The target was a histidine kinase from Pseudomonas, possibly a single domain of it.

Target sequence: MTSQRQDLSQQWLALLNDERALLLHAGQHHKKLVDEANALHRAQIINQAELGDLLEQADGALAYAVEALLDEGYGE

Starting nanobody (VHH), numbered sequentially along the chain: QVQLVESGGGLVQAGGSLRLSCAASGYTSSIFNMGWYRQAPGKERELVAGIIISTGSTYYADSVKGRFTISRDNAKNTVYLQMNSLKPEDTAVYYCAAVDYSTPFGGYWGQGTQVTVSS

Backbone model:
């Protein structure tokens, strides 16, 4: 049986890696990643340093999505 | 509707500096990213720098890291690109771009401002 921490952390990572959702609604998906990471911290599932790491990953995902969306005329 | 107005382009000698500005107006409350792109003659448009509005996180193309800095002024809905140590290969039209929560593809683009770096 997976511990609650391990299960919830894997669910968050799955959300991070959901490229389709990210590219369809980048701002809304980024907000969801941030809100869920903060919820893990408020529930004491992750500590402050771990929260910082998750938020950095969420920001990287958004930056990737924005570049992809703005560059969709790539090779014009 | 969001309008983007760039300013600050011009002619500068290699090694010099320029500061570009991009002022956003209209319904700007849902903008979550602003950034700078450039296009040199005969080349594809490429990323220069971007900023995530909600966190202030910045990111850069490798070719400009350490020389260019993006920043913003939330009170004025304006982003800046400080360009230092300019090289002739930085010569391009620089475009401001913005993406809001409701725009799944593309976004808003400015008209561009010419930057020319002479040797």
């Amino acid at each position: 049986m997976t511990s609650q921490r391990q299960d919830l952390s894997q669910q968050w990572l799955a959300l991070l890696n959901d490229e389709r959702a990210l590219l369809l609604h980048a701002g809304q998906h980024h907000k969801k990643l941030v809100d869920e990471a903060n919820a893990l911290h408020r529930a004491q599932i992750i500590n402050q340093a771990e929260l910082g790491d998750l938020l950095e990953q969420a920001d990287g995902a958004l930056a990737y999505a924005v570049e992809a969306l703005l560059d969709e005329g790539y090779g014009e | 509707q969001v309008q983007l107005v760039e300013s600050g382009g011009g002619l500068v000698q290699a090694g010099g500096s320029l500061r570009l500005s991009c002022a956003a107006s209209g319904y700007t409350s849902s903008i979550f990213n602003m950034g700078w792109y450039r296009q040199a003659p005969g080349k594809e448009r490429e990323l220069v720098a971007g900023i995530i509005i909600s966190t202030g996180s910045t990111y850069y193309a490798d070719s400009v890291k350490g020389r260019f800095t993006i920043s913003r002024d939330n009170a004025k809905n304006t982003v800046y690109l400080q360009m230092n140590s300019l090289k002739p290969e930085d010569t391009a039209v620089y475009y401001c771009a913005a993406v809001d929560y409701s725009t799944p593809f593309g976004g808003y683009w400015g008209q561009g401002t010419q930057v020319t770096v002479s040797s």

All structures and binding effects here are model predictions, and experiments might show something different.

## Variant 1: N33Y

The mutation N33Y replaced a small amide in the nanobody's CDR1 with an aromatic ring. The starting design could not be placed reliably on the target, so N33 had no assignable contacts. The variant performed about the same in silico, and the starting design remained the running best. Its placement was still uncertain, leaving no sign that the ring had found a partner.

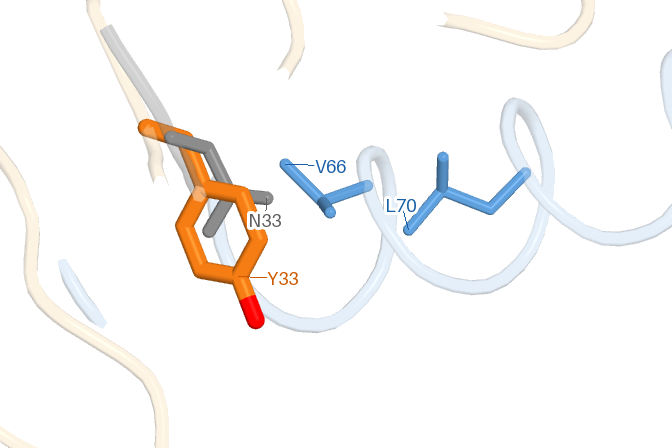
N33Y is shown with target V66 and L70, with the old side chain in gray, the new one in orange and target residues in blue. The close-ups each come from a single predicted structure, whose polar contacts are dashed; the text goes by what most predictions agree on, which may be fewer bonds.

## Variant 2: G107M

In CDR3, G107M added a long, hydrophobic side chain to a glycine whose contacts were likewise unknown. The variant was predicted to bind worse than the starting design and was dropped. No dependable binding mode emerged. The loop may have needed glycine's flexibility, but there were no contacts to support that inference.

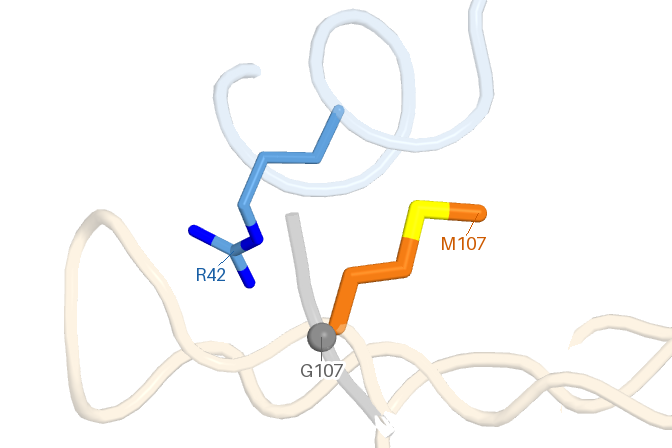
G107M is shown with target R42, with the old binder laid onto the new pose.

## Variant 3: Y59H

Y59H exchanged a CDR2 tyrosine, which had no established target partner, for a smaller, more polar ring. This mutation was expected to reduce affinity and was not kept. The complex remained poorly defined, so the loss could not be traced to an interaction.

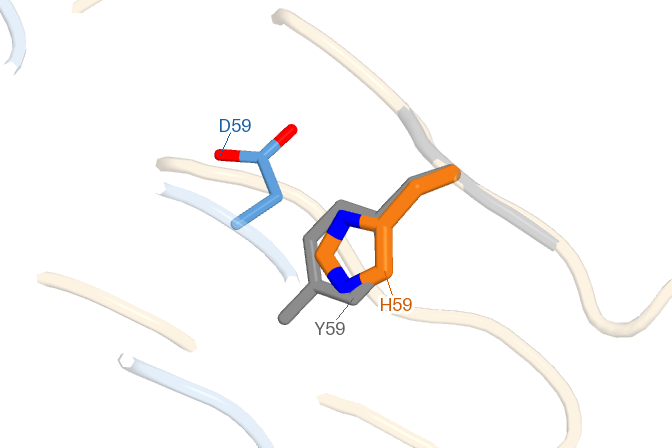
Y59H is shown with target D59, with the old binder laid onto the new pose.

## Variant 4: Y59W

Y59W gave the same position a larger ring, again without known contacts for the original tyrosine. The variant underperformed the starting design in silico and was discarded. Extra aromatic surface did not settle the nanobody on the target, and the structure offered no explanation for the decline.

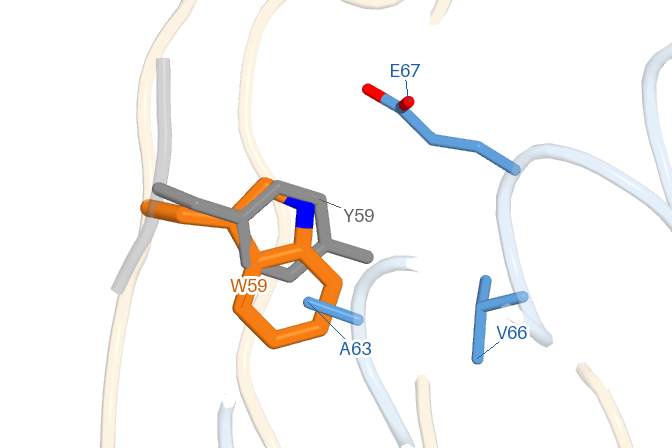
Y59W is shown with target A63, V66 and E67.

## Variant 5: N33V

N33V swapped the CDR1 asparagine, its partners still undetermined, for a branched, nonpolar side chain of similar size. Predicted binding was worse, and the starting design stayed the running best. The placement was again too doubtful to supply a reason.

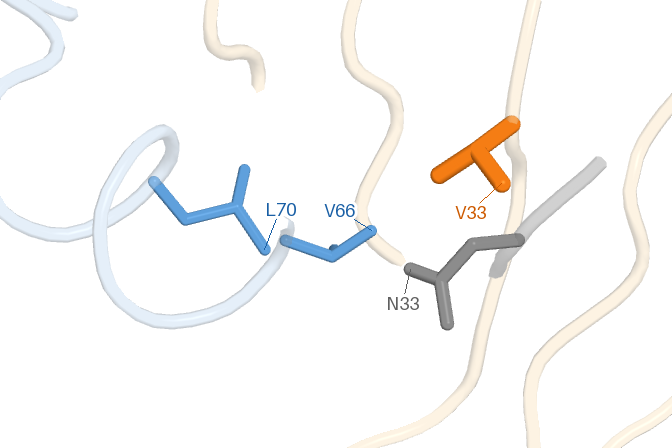
N33V is shown with target V66 and L70.

## Variant 6: Y101D

Y101D put a short, negatively charged side chain in place of a CDR3 tyrosine with no assignable contacts. The mutation was expected to enhance affinity, and the variant became the running best.

The nanobody now had a credible position on the target, with D101 hydrogen-bonded to the backbone of target G27. That glycine lay near the start of a helix, where backbone NH groups are often exposed and a negative charge is favorable. The carboxylate probably capped this helix end and gave the nanobody an anchor.

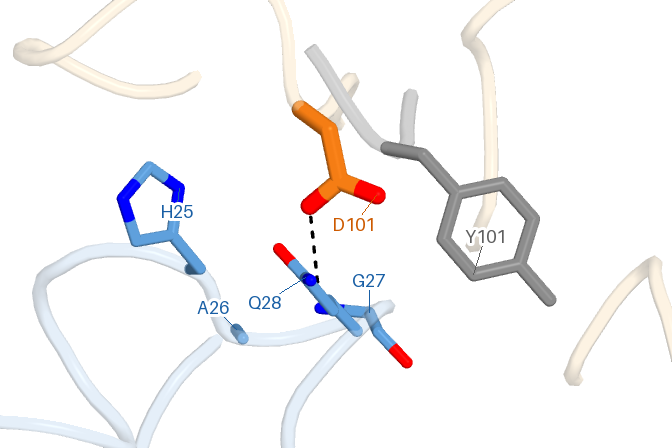
Y101D is shown with target H25, A26, G27 and Q28.

## Variant 7: Y108P

Y108P introduced proline in CDR3, at a tyrosine that only grazed target L70. The variant was predicted to bind worse than the running best and was set aside. Its position on the target became uncertain again. So light a contact hardly explained this; proline restricts the backbone and lacks an NH group, so it may have distorted the loop carrying D101.

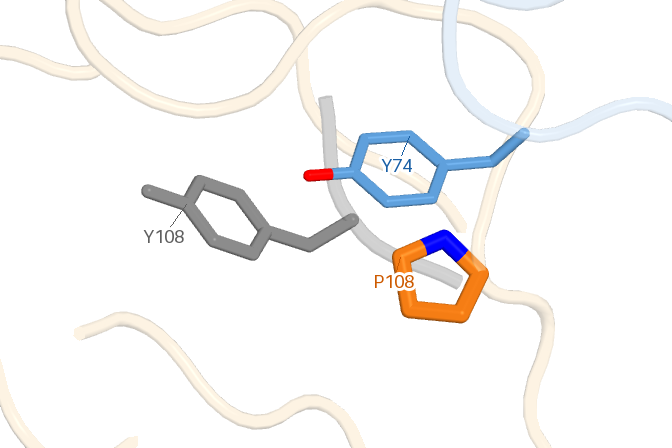
Y108P is shown with target Y74, with the variant laid onto the earlier design's pose.

## Variant 8: D101T

D101T substituted a neutral, branched side chain for the aspartate that hydrogen-bonded to the backbone of target G27. It underperformed in silico, so D101 was retained. The variant no longer docked reliably. Threonine can form hydrogen bonds, but its single uncharged hydroxyl was probably a poor substitute for a carboxylate at the helix end.

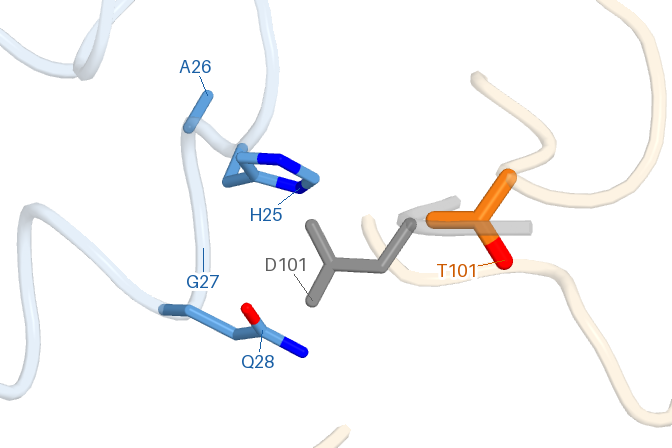
D101T is shown with target H25, A26, G27 and Q28.

## Variant 9: S57G

S57G removed the side chain of a CDR2 serine that made only glancing contact with target D59. The variant outperformed the running best in silico and replaced it, carrying Y101D forward with the new glycine.

G57 still just brushed target D59, and the differences appeared elsewhere. The nanobody's T55 gained a hydrogen bond to target D59, and D101 gained one to the backbone of target Q28, while I52 lost its contact with target H30. Glycine's backbone freedom may have let CDR2 relax and the nanobody seat itself better.

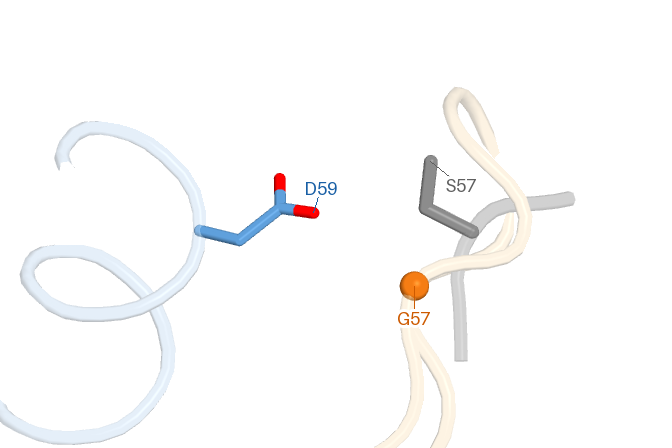
S57G is shown with target D59.

## Variant 10: Y59S

Y59S replaced the CDR2 tyrosine, which now rested against target A63, with a small side chain that also bore a hydroxyl. This was expected to reduce affinity, and the running best kept Y59.

S59 made no consistent contact with the target. The hydrogen bond from the nanobody's T55 to target D59 also disappeared, although V99 picked up a contact with target L69. The ring had probably covered the flat helix surface at A63 and helped hold CDR2 in place, beyond the reach of a serine.

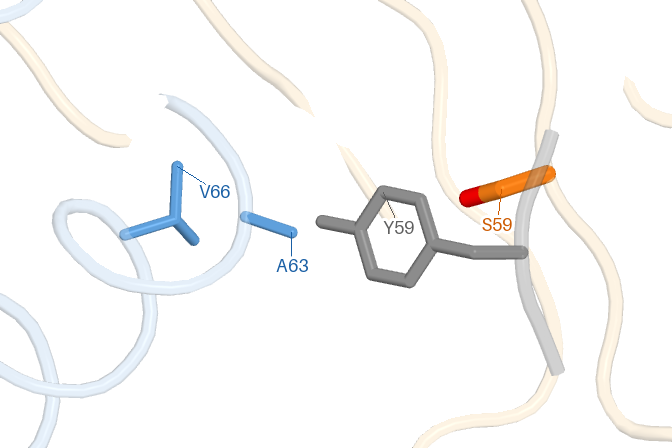
Y59S is shown with target A63 and V66.

## Variant 11: D101N

D101N kept the side chain's shape but removed its charge. In the running best, D101 lay against target G27 and hydrogen-bonded to the backbone of target G27 and Q28. The variant was predicted to bind worse and was not carried forward.

N101 kept only a faint contact with G27. Hydrogen bonds from the nanobody's Y37 to target E67 and from T55 to target D59 were lost as well. New nonpolar contacts, I52 with target H30 and V99 with target V66, did not compensate. Together with the tyrosine and threonine results, this suggested that the site preferred a charged acceptor.

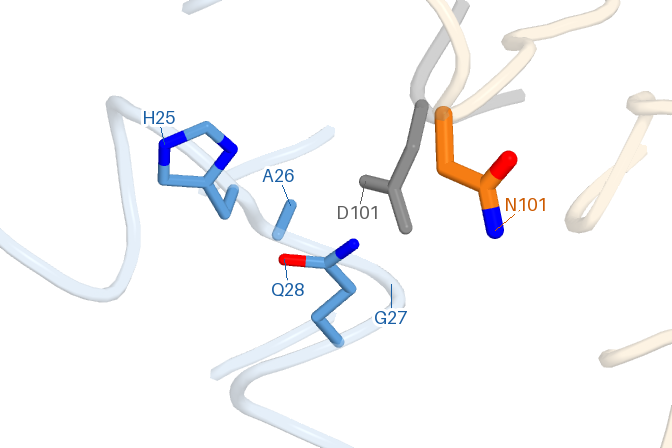
D101N is shown with target H25, A26, G27 and Q28.

## Variant 12: Y59F

Y59F removed only the hydroxyl from the tyrosine that lay against target A63. The variant underperformed the running best in silico by a wide margin and was rejected. The nanobody lost its well-defined placement. No hydrogen bond from Y59 to the target had been identified, so the contacts did not explain a drop this large. Both ring and hydroxyl seemed to matter, since neither serine nor phenylalanine could stand in for tyrosine.

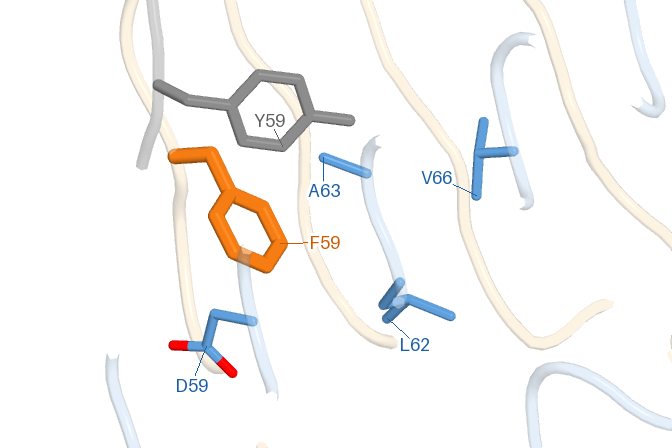
Y59F is shown with target D59, L62, A63 and V66.

## Variant 13: F105S

F105S exchanged a CDR3 phenylalanine that leaned on target E72 for a small, polar residue. Affinity was expected to fall, and the running best was unchanged.

S105 nevertheless hydrogen-bonded to the backbone of target L24 and A26, including a main-chain bond with L24, and contacted target L69. The nanobody's T103 touched and hydrogen-bonded to target H25, and V99 met target V66. However, the bond from T55 to target D59 was lost. CDR3 may have gained its new contacts at the expense of CDR2's fit.

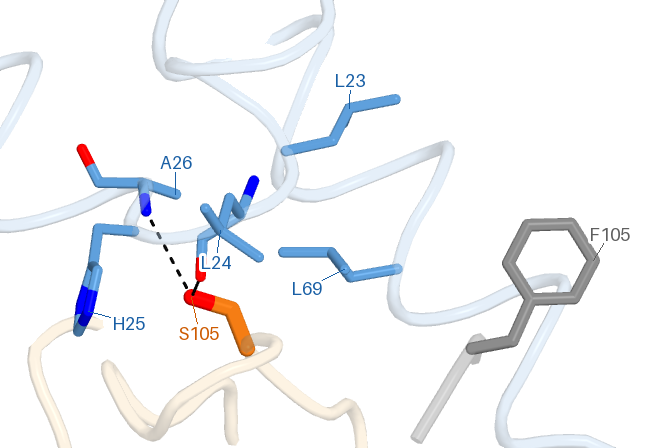
F105S is shown with target L23, L24, H25, A26 and L69, with the old binder laid onto the new pose.

## Variant 14: S54L

S54L placed a larger, hydrophobic side chain at a CDR2 serine that just reached target H30. The variant was predicted to bind far better and became the running best, retaining Y101D and S57G.

L54 nestled against target H30, K31 and V34, which lay along one face of a helix. The histidine ring, the lysine's hydrocarbon stem and the valine together offered a nonpolar patch that serine was too short to cover. Burying it probably accounted for the gain, easily outweighing a lost contact between the nanobody's A97 and target L70.

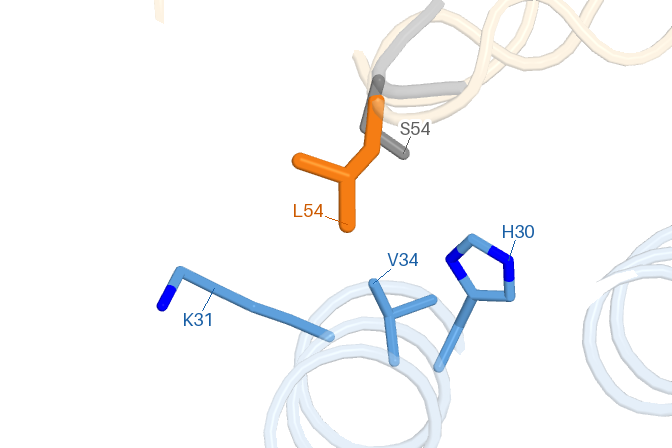
S54L is shown with target H30, K31 and V34.

## Variant 15: I52M

I52M replaced a branched CDR2 side chain, seated against target D59 and L62, with a longer, more flexible one. The variant underperformed in silico, and I52 was kept.

M52 preserved both contacts and also reached target A63, but framework residue L47 lost touch with target E67. Methionine may have nudged the nanobody out of position, or cost more to immobilize than the compact isoleucine.

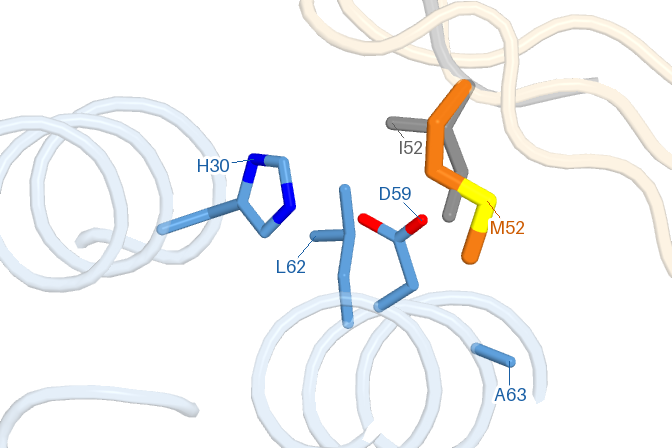
I52M is shown with target H30, D59, L62 and A63.

## Variant 16: F105S

F105S was applied to the running best that contained L54, in which F105 only skimmed target G73. Predicted affinity was essentially unchanged, and the mutation was not adopted.

S105 made only marginal contacts with target L69, G73 and E76. This time the hydrogen bond from T55 to target D59 survived. L54 may have held CDR2 firmly enough to leave position 105 peripheral, which would explain why the same mutation had different effects in the two backgrounds.

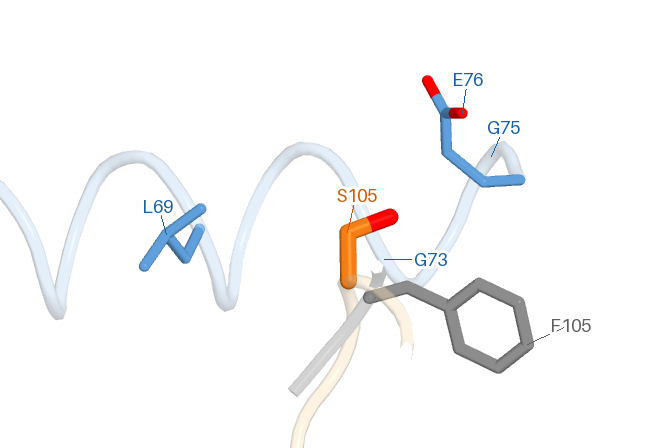
F105S is shown with target L69, G73, G75 and E76.

## The final design

The overall best was variant 14, combining Y101D, S57G and S54L. It was predicted to bind far better than the starting design, with a confidently modelled interface.

Final sequence: QVQLVESGGGLVQAGGSLRLSCAASGYTSSIFNMGWYRQAPGKERELVAGIIILTGGTYYADSVKGRFTISRDNAKNTVYLQMNSLKPEDTAVYYCAAVDDSTPFGGYWGQGTQVTVSS

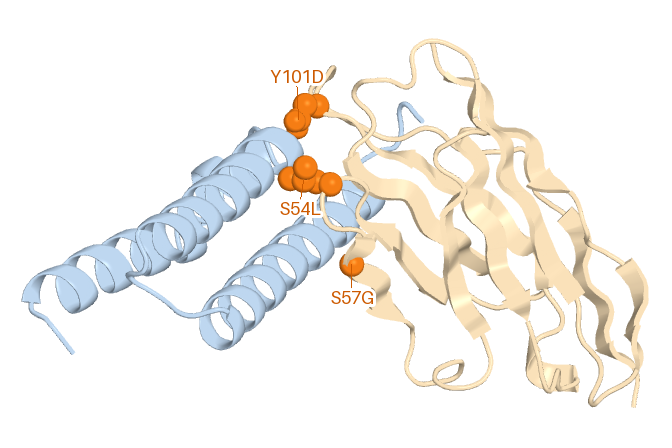
The whole final complex is shown with the target in pale blue, the binder in pale orange and the side chains that differ from the start as orange spheres.

The predictions favored a binder that held two helical stretches of the target. On the first, they favored aspartate at binder position 101, which in the final design hydrogen-bonded to the backbone of target A26, G27 and Q28. They also favored a hydrophobic side chain such as leucine at 54, covering target H30, K31 and V34. Binder F32 bridged the two stretches, touching target A26, G27 and L62.

On the second stretch, the preferred CDR2 residues were a compact isoleucine at 52 against target D59 and L62, tyrosine at 59 over target A63, and glycine at 57, which accompanied T55's hydrogen bond to target D59. Farther along, binder N33 met target V66, framework Y37 hydrogen-bonded to target E67 with L47 alongside, and Y37, V99 and W109 surrounded target L70. Of these last positions, only 33 was varied, and only before a reliable pose existed.

The predictions disfavored neutral residues at 101, every tested replacement of Y59, methionine at 52 or 107, and proline at 108. Added contacts did not improve predicted binding when they came with the loss of the hydrogen bond between binder T55 and target D59.